# Shaping a nanobody against an HPr phosphocarrier protein

The target was an HPr family phosphocarrier protein from Gammaproteobacteria. Its binding site centred on an exposed helix, where hydrophobic side chains sit among polar and charged ones.

Target sequence: MKMETARVTNPQGLHARSAATIVKLATLFESSIELKNGAKVANAKNIMALLLLEASKGTQLTVCTDGIDEAQALAQMIRLIEDNFGETSTPSP

The binder was a nanobody of 115 residues, numbered here sequentially along the chain.

Starting sequence: QLQLVESGGGLVQAGGSMRLSCAASRNIEDMAVGWHRQAPGKQRELVAKIADDLIYYADSVKGRFTISRDNTKNTVYLQMNSLKVEDTAVYYCAAFEVFTGETYWGQGTQVTVSS

Co-folded model of the target and the binder:
């Protein structure tokens, strides 16, 4: 098992679009992946659980991975969160 | 509901190539779509998966298999090169719909690699 923290920096926080991006990335790995906001825990492969985290801008999320590809899963998850879930600050193509 | 139809399977000699297709009955842009395989007496294993521009390959197929997607045809492809006898299996297309959590499976296509 590996874990690391990352801060949510996108303006809307963890919402439907950012949660969908998390799920798409998480489903590529065999490892279990959990995101934690304090006592709230979500399976990263379940979009409804992610939305219930209520992770707003500024939230420090803990990412936990456990499995044969846990190191790669953790690195990619942290990178996604730090990259604003692939969202830009302005709408564009 | 989503229907997945695999095609392209068959018999091929070792060292040969084959391309599998998975045609979806509707748009797959919001899905993670991939290929699994099950050899006789073995558990089903993930082979490759694609979601947007993110791609996964099992170690056993890296460098030999390529997954790709054509959203205009709602189709996912698996190009299989340098085939080995151990690649013999039934190959299943599977799609995970992100917003519902539903997984859809095709019926599978047989790939047989002869020496």

All the structures and binding outcomes below were computed rather than measured.

At the start, the nanobody's CDR2 loop lay along the helix. Its Lys49 hydrogen-bonded to the backbone of target Thr27, and its Asp52 formed a salt bridge with target Lys24. From CDR3, Phe96, Val98 and Phe99 covered target Ala20, Val23, Lys24, Thr27 and Ile47. Each trial changed the nanobody in the best design so far, and changes were carried forward only if they improved on it.

## CDR2 along the helix

The first trial was L54M/F96T. Leu54 had rested against target Leu25, and Phe96 against target Val23 and Thr27. The double mutant was predicted to bind far more avidly than the start, and both changes were kept.

Met54 reached target Thr21, Lys24 and Leu25, while Thr96 touched only Thr27. Binder Val98 lost target Ala20, but Tyr56 gained target Asp69, and the backbones of binder Ile55 and Tyr57 formed hydrogen bonds to target Gln76 and Gln72. The nanobody may have settled into a closer fit, though neither change could be credited alone.

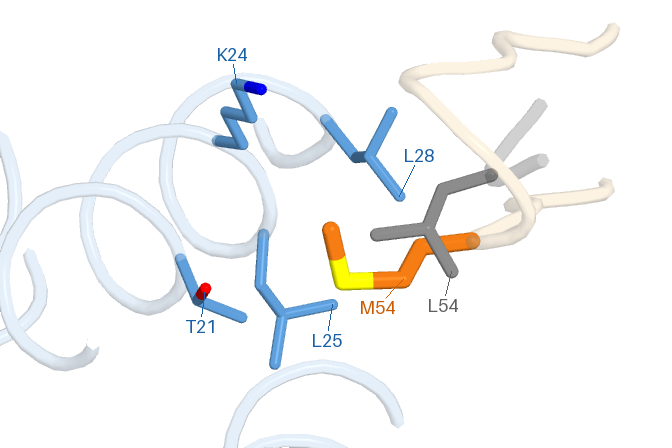
L54M beside target Thr21, Lys24, Leu25 and Leu28, with the old side chain gray, the new one orange and target residues blue. These views use one predicted model apiece and draw its polar contacts as dashes; the description keeps to bonds found in a majority of the models.

Next came A51L, at an alanine touching target Lys24 and Leu28. Following this change, the modelled complex showed impaired binding. Leu51 kept only Lys24, and neighbouring contacts disappeared, including the hydrogen bond to target Gln76. The larger side chain probably nudged CDR2 away from the surface.

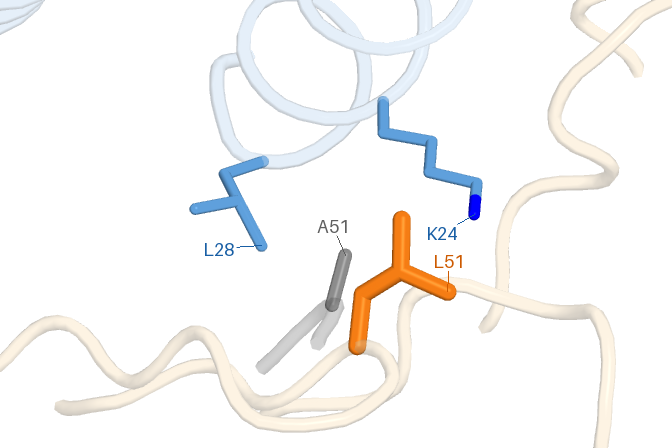
A51L beside target Lys24 and Leu28.

## CDR1 and CDR3 facing the helix

A32Y replaced a CDR1 alanine that sat against target Thr27. The variant was predicted to leave the nanobody far less able to bind. No reliable bound arrangement emerged, so there were no new contacts to inspect. A plausible explanation is that a space suited to a methyl group could not hold an aromatic ring.

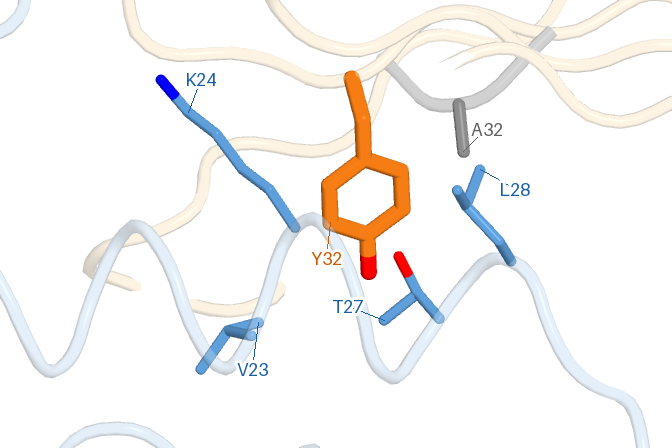
A32Y with target Val23, Lys24, Thr27 and Leu28.

F99Q changed the CDR3 ring lying on target Ala20, Val23 and Ile47. Computed affinity turned out much lower. Gln99 made no lasting contact, and CDR2 lost its contact with target Thr21 and its bond to Gln76. A flexible, polar amide was probably a poor cover for this hydrophobic patch.

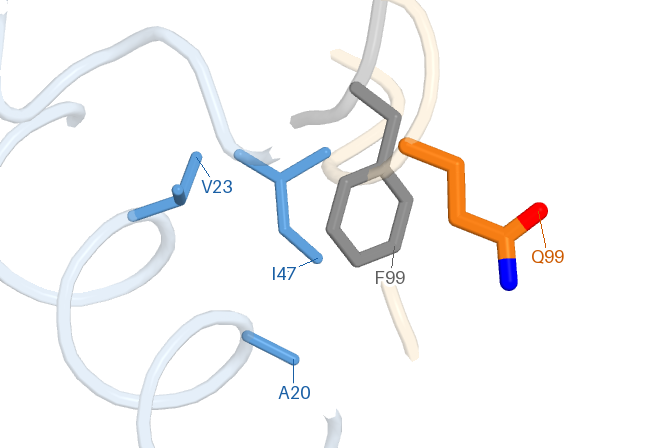
F99Q near target Ala20, Val23 and Ile47.

## The middle of CDR2

M54Y exchanged the methionine spanning target Thr21, Lys24 and Leu25. The mutant was expected to bind about as well as the best design so far, so methionine stayed. Tyr54 traded target Lys24 for Leu80, while binder Phe99 lost target Val23. The gains and losses may simply have cancelled.

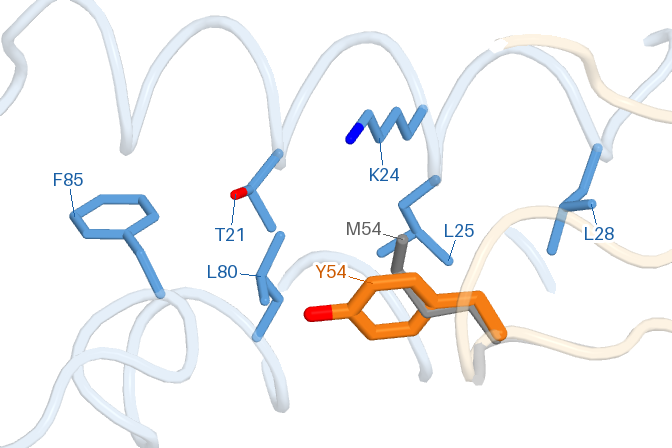
M54Y among target Thr21, Lys24, Leu25, Leu28, Leu80 and Phe85.

I55V trimmed one carbon from a residue whose backbone bonded to target Gln76. With this change, the complex showed improved binding in the prediction, and Val55 was carried forward. The backbone bond persisted, and the only other difference was that binder Phe99 lost target Val23. The contacts did not explain the gain.

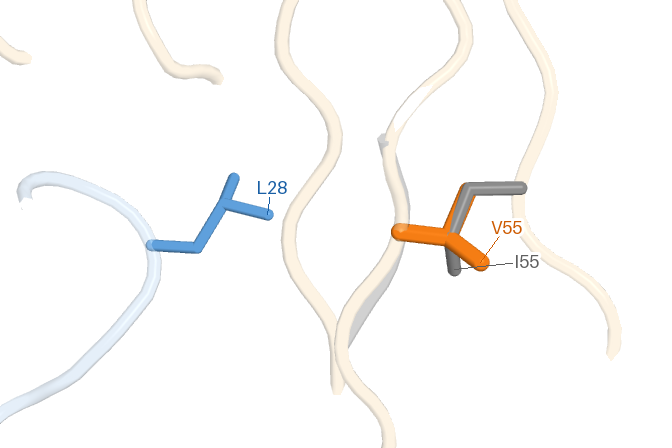
I55V with target Leu28.

## Around target Thr27

A32L put a branched hydrophobic side chain in place of the alanine touching target Thr27. This variant was predicted to be far less able to bind. As with tyrosine, the nanobody could not be placed on the target with confidence. Two chemically different residues giving the same result suggested that size was the problem.

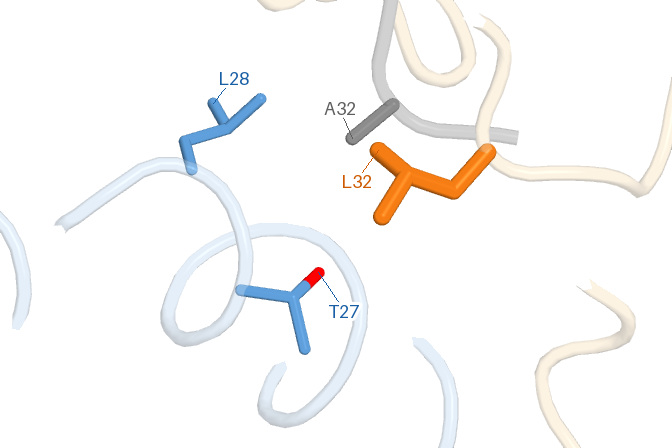
A32L beside target Thr27 and Leu28.

G101Q added a side chain at a CDR3 glycine that had no stable contact with the target. Predicted affinity came out higher, and Gln101 joined the best design so far. It hydrogen-bonded to target Thr27 and leaned on Lys45 in a target loop. Glutamine seemed long enough to cross the gap and offer its amide to a polar partner.

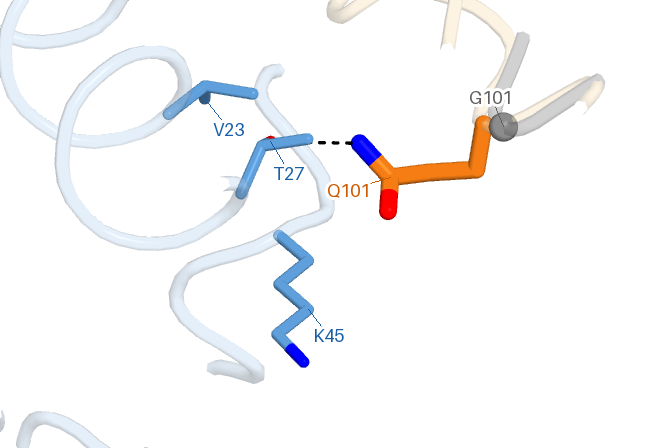
G101Q with target Val23, Thr27 and Lys45.

M54F/Q101G altered both the methionine on target Thr21, Lys24 and Leu25 and the glutamine on target Thr27 and Lys45. The mutant was expected to bind far less avidly than the best design so far. Phe54 kept methionine's partners and added target Leu28 and Leu80, while Gly101 held on to nothing. Losing the glutamine probably contributed, but the ring may have carried its own cost despite touching more residues.

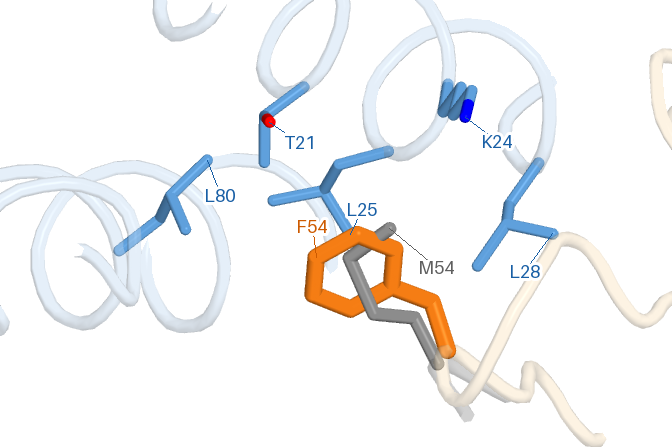
M54F among target Thr21, Lys24, Leu25, Leu28 and Leu80.

## CDR3 near target Lys45 and Ile47

F99Y added a hydroxyl to the ring that now touched target Ala20 and Ile47. Afterwards, the modelled complex showed essentially unchanged binding, and Phe99 stayed. Tyr99 met the same two residues. Set beside the glutamine result, this suggested that the patch needed a broad ring face and could tolerate a polar tip.

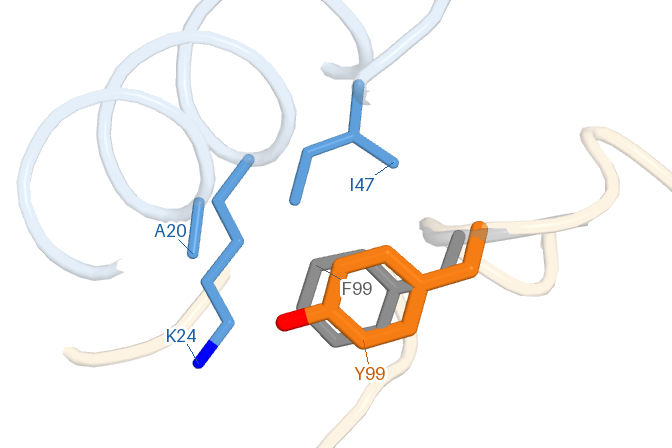
F99Y near target Ala20, Lys24 and Ile47.

Q101N shortened the side chain that bonded to target Thr27 and touched Lys45. The variant was predicted to leave the nanobody much less able to bind. Asn101 only grazed those two residues. Asparagine carries the same amide on a chain one methylene shorter, so lack of reach was the likely cause.

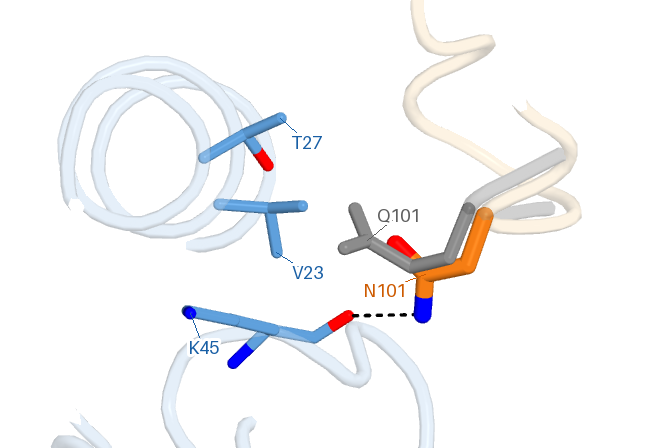
Q101N with target Val23, Thr27 and Lys45.

V55I/F99Y paired changes at the valine whose backbone bonded to target Gln76 and the ring on target Ala20 and Ile47. Computed affinity turned out about the same, and neither change was kept. Both new residues preserved those contacts. Valine's earlier advantage over isoleucine did not show in this pairing, for reasons the contacts left unclear.

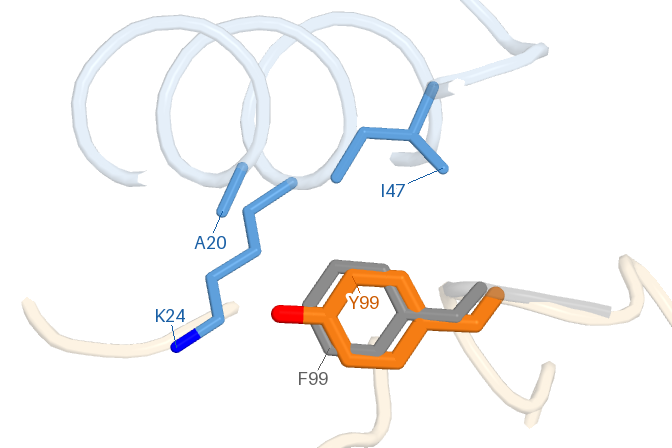
The F99Y change of this pair, with target Ala20, Lys24 and Ile47.

## CDR2 near target Gln72 and Gln76

V55I/Y56E combined the same change at Val55, bonded to target Gln76, with one at the tyrosine lying across target Leu28, Phe29, Asp69 and Gln72. The mutant was predicted to bind less avidly than the best design so far.

Glu56 retained only target Leu28 and Phe29. Both backbone bonds to the target glutamines vanished, as did the contact between framework Leu46 and target Glu30. A negative charge near target Asp69, in place of a wide ring, may have loosened this edge, although the glutamate was never tested alone.

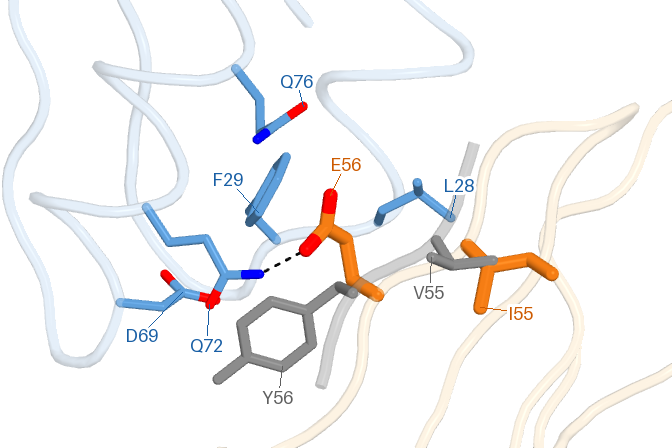
V55I/Y56E with target Leu28, Phe29, Asp69, Gln72 and Gln76.

M54L/Y57H replaced the methionine on target Thr21, Lys24 and Leu25 and the tyrosine whose backbone bonded to target Gln72. Following these changes, predicted binding was about unchanged, and the pair was not adopted. Leu54 lost target Thr21 and binder Ala51 lost target Lys24, but His57 kept the bond. A bond made by the backbone can plausibly survive some changes of side chain.

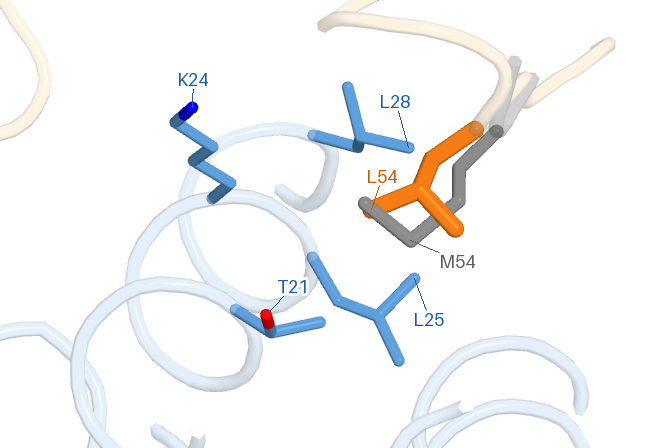
M54L beside target Thr21, Lys24, Leu25 and Leu28.

## CDR1 and CDR2 around target Leu28

A32H/Y56I changed the alanine on target Thr27 and the tyrosine on target Leu28, Phe29, Asp69 and Gln72. The variant was expected to be far less able to bind, and it yielded no trustworthy bound structure. Crowding at position 32 would fit the earlier trials, though removing the ring at 56 may also have mattered.

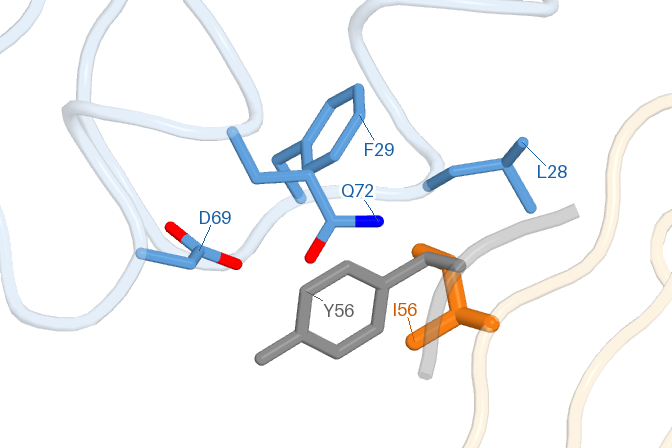
Y56I with target Leu28, Phe29, Asp69 and Gln72.

A32T/Y57L altered that same alanine on target Thr27, along with the tyrosine bonded to target Gln72. Modelled affinity came out much lower. Thr32 touched target Thr27 and Leu28, but Leu57 merely brushed Gln72, and binder Val55 lost its bond to Gln76. Even threonine may have been large enough to wedge the surfaces apart, but its effect could not be separated from leucine's.

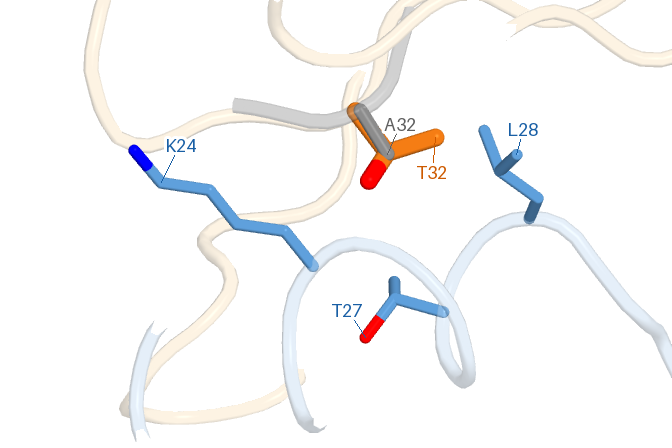
A32T beside target Lys24, Thr27 and Leu28.

K49Y/M54R replaced the lysine that bonded to the backbone of target Thr27 and touched Leu28, plus the methionine on target Thr21, Lys24 and Leu25. The mutant was predicted to bind far less avidly, with no dependable placement on the target. Losing the lysine's hydrogen bond, bringing a positive charge near target Lys24, or both could have been responsible.

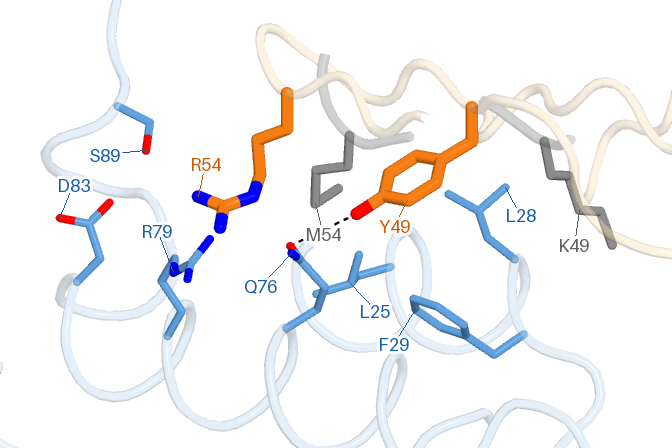
K49Y/M54R with target Leu25, Leu28, Phe29, Gln76, Arg79, Asp83 and Ser89.

I50M/D52Q changed an isoleucine that skimmed target Leu28 and the aspartate salt-bridged to target Lys24. Following this pair, the computed complex showed impaired binding. Met50 stayed just as peripheral, Gln52 hydrogen-bonded to Lys24, and binder Ala51 lost contact with that lysine. Trading a charge pair for a neutral bond was a likely cost, though Met50 could have contributed.

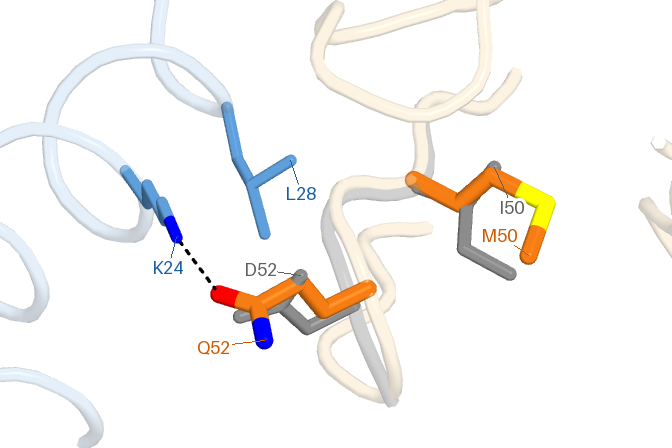
I50M/D52Q beside target Lys24 and Leu28.

## The interface as a whole

The best design overall carried L54M/I55V/F96T/G101Q. It was predicted to bind far better than the start, with a confidently modelled interface.

Final sequence: QLQLVESGGGLVQAGGSMRLSCAASRNIEDMAVGWHRQAPGKQRELVAKIADDMVYYADSVKGRFTISRDNTKNTVYLQMNSLKVEDTAVYYCAATEVFTQETYWGQGTQVTVSS

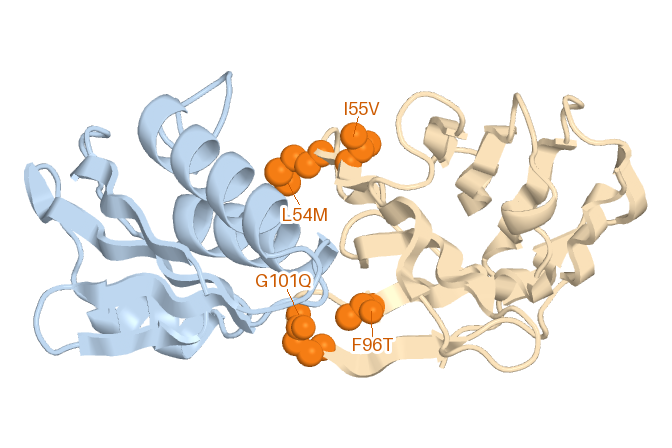
The final complex, with the target pale blue, the nanobody pale orange and side chains that differ from the start as orange spheres.

The predictions favor a binder that covers the helix's hydrophobic faces and supplies partners for its polar groups. In CDR3, that means an aromatic ring at position 99 over target Ala20 and Ile47, and glutamine at 101 to reach target Thr27 and Lys45. Thr96 and Val98 complete that surface, though neither was tested alone.

In CDR2, the favored design has Lys49 bonded to the backbone of target Thr27, and Asp52 sharing target Lys24 with Asp30 of CDR1. Tyr56 spreads over target Leu28 and Phe29, flanked by backbone bonds from positions 55 and 57 to target Gln76 and Gln72. Valine had the edge at 55 in one setting. Position 54 is more permissive, accepting methionine, tyrosine or, alongside His57, leucine.

The predictions argue against enlarging Ala32 or Ala51, swapping the ring at 99 for a polar amide, and shortening Gln101. Less directly, the paired changes warn against neutralizing Asp52, replacing Lys49 or Tyr56, and placing a positive charge at 54.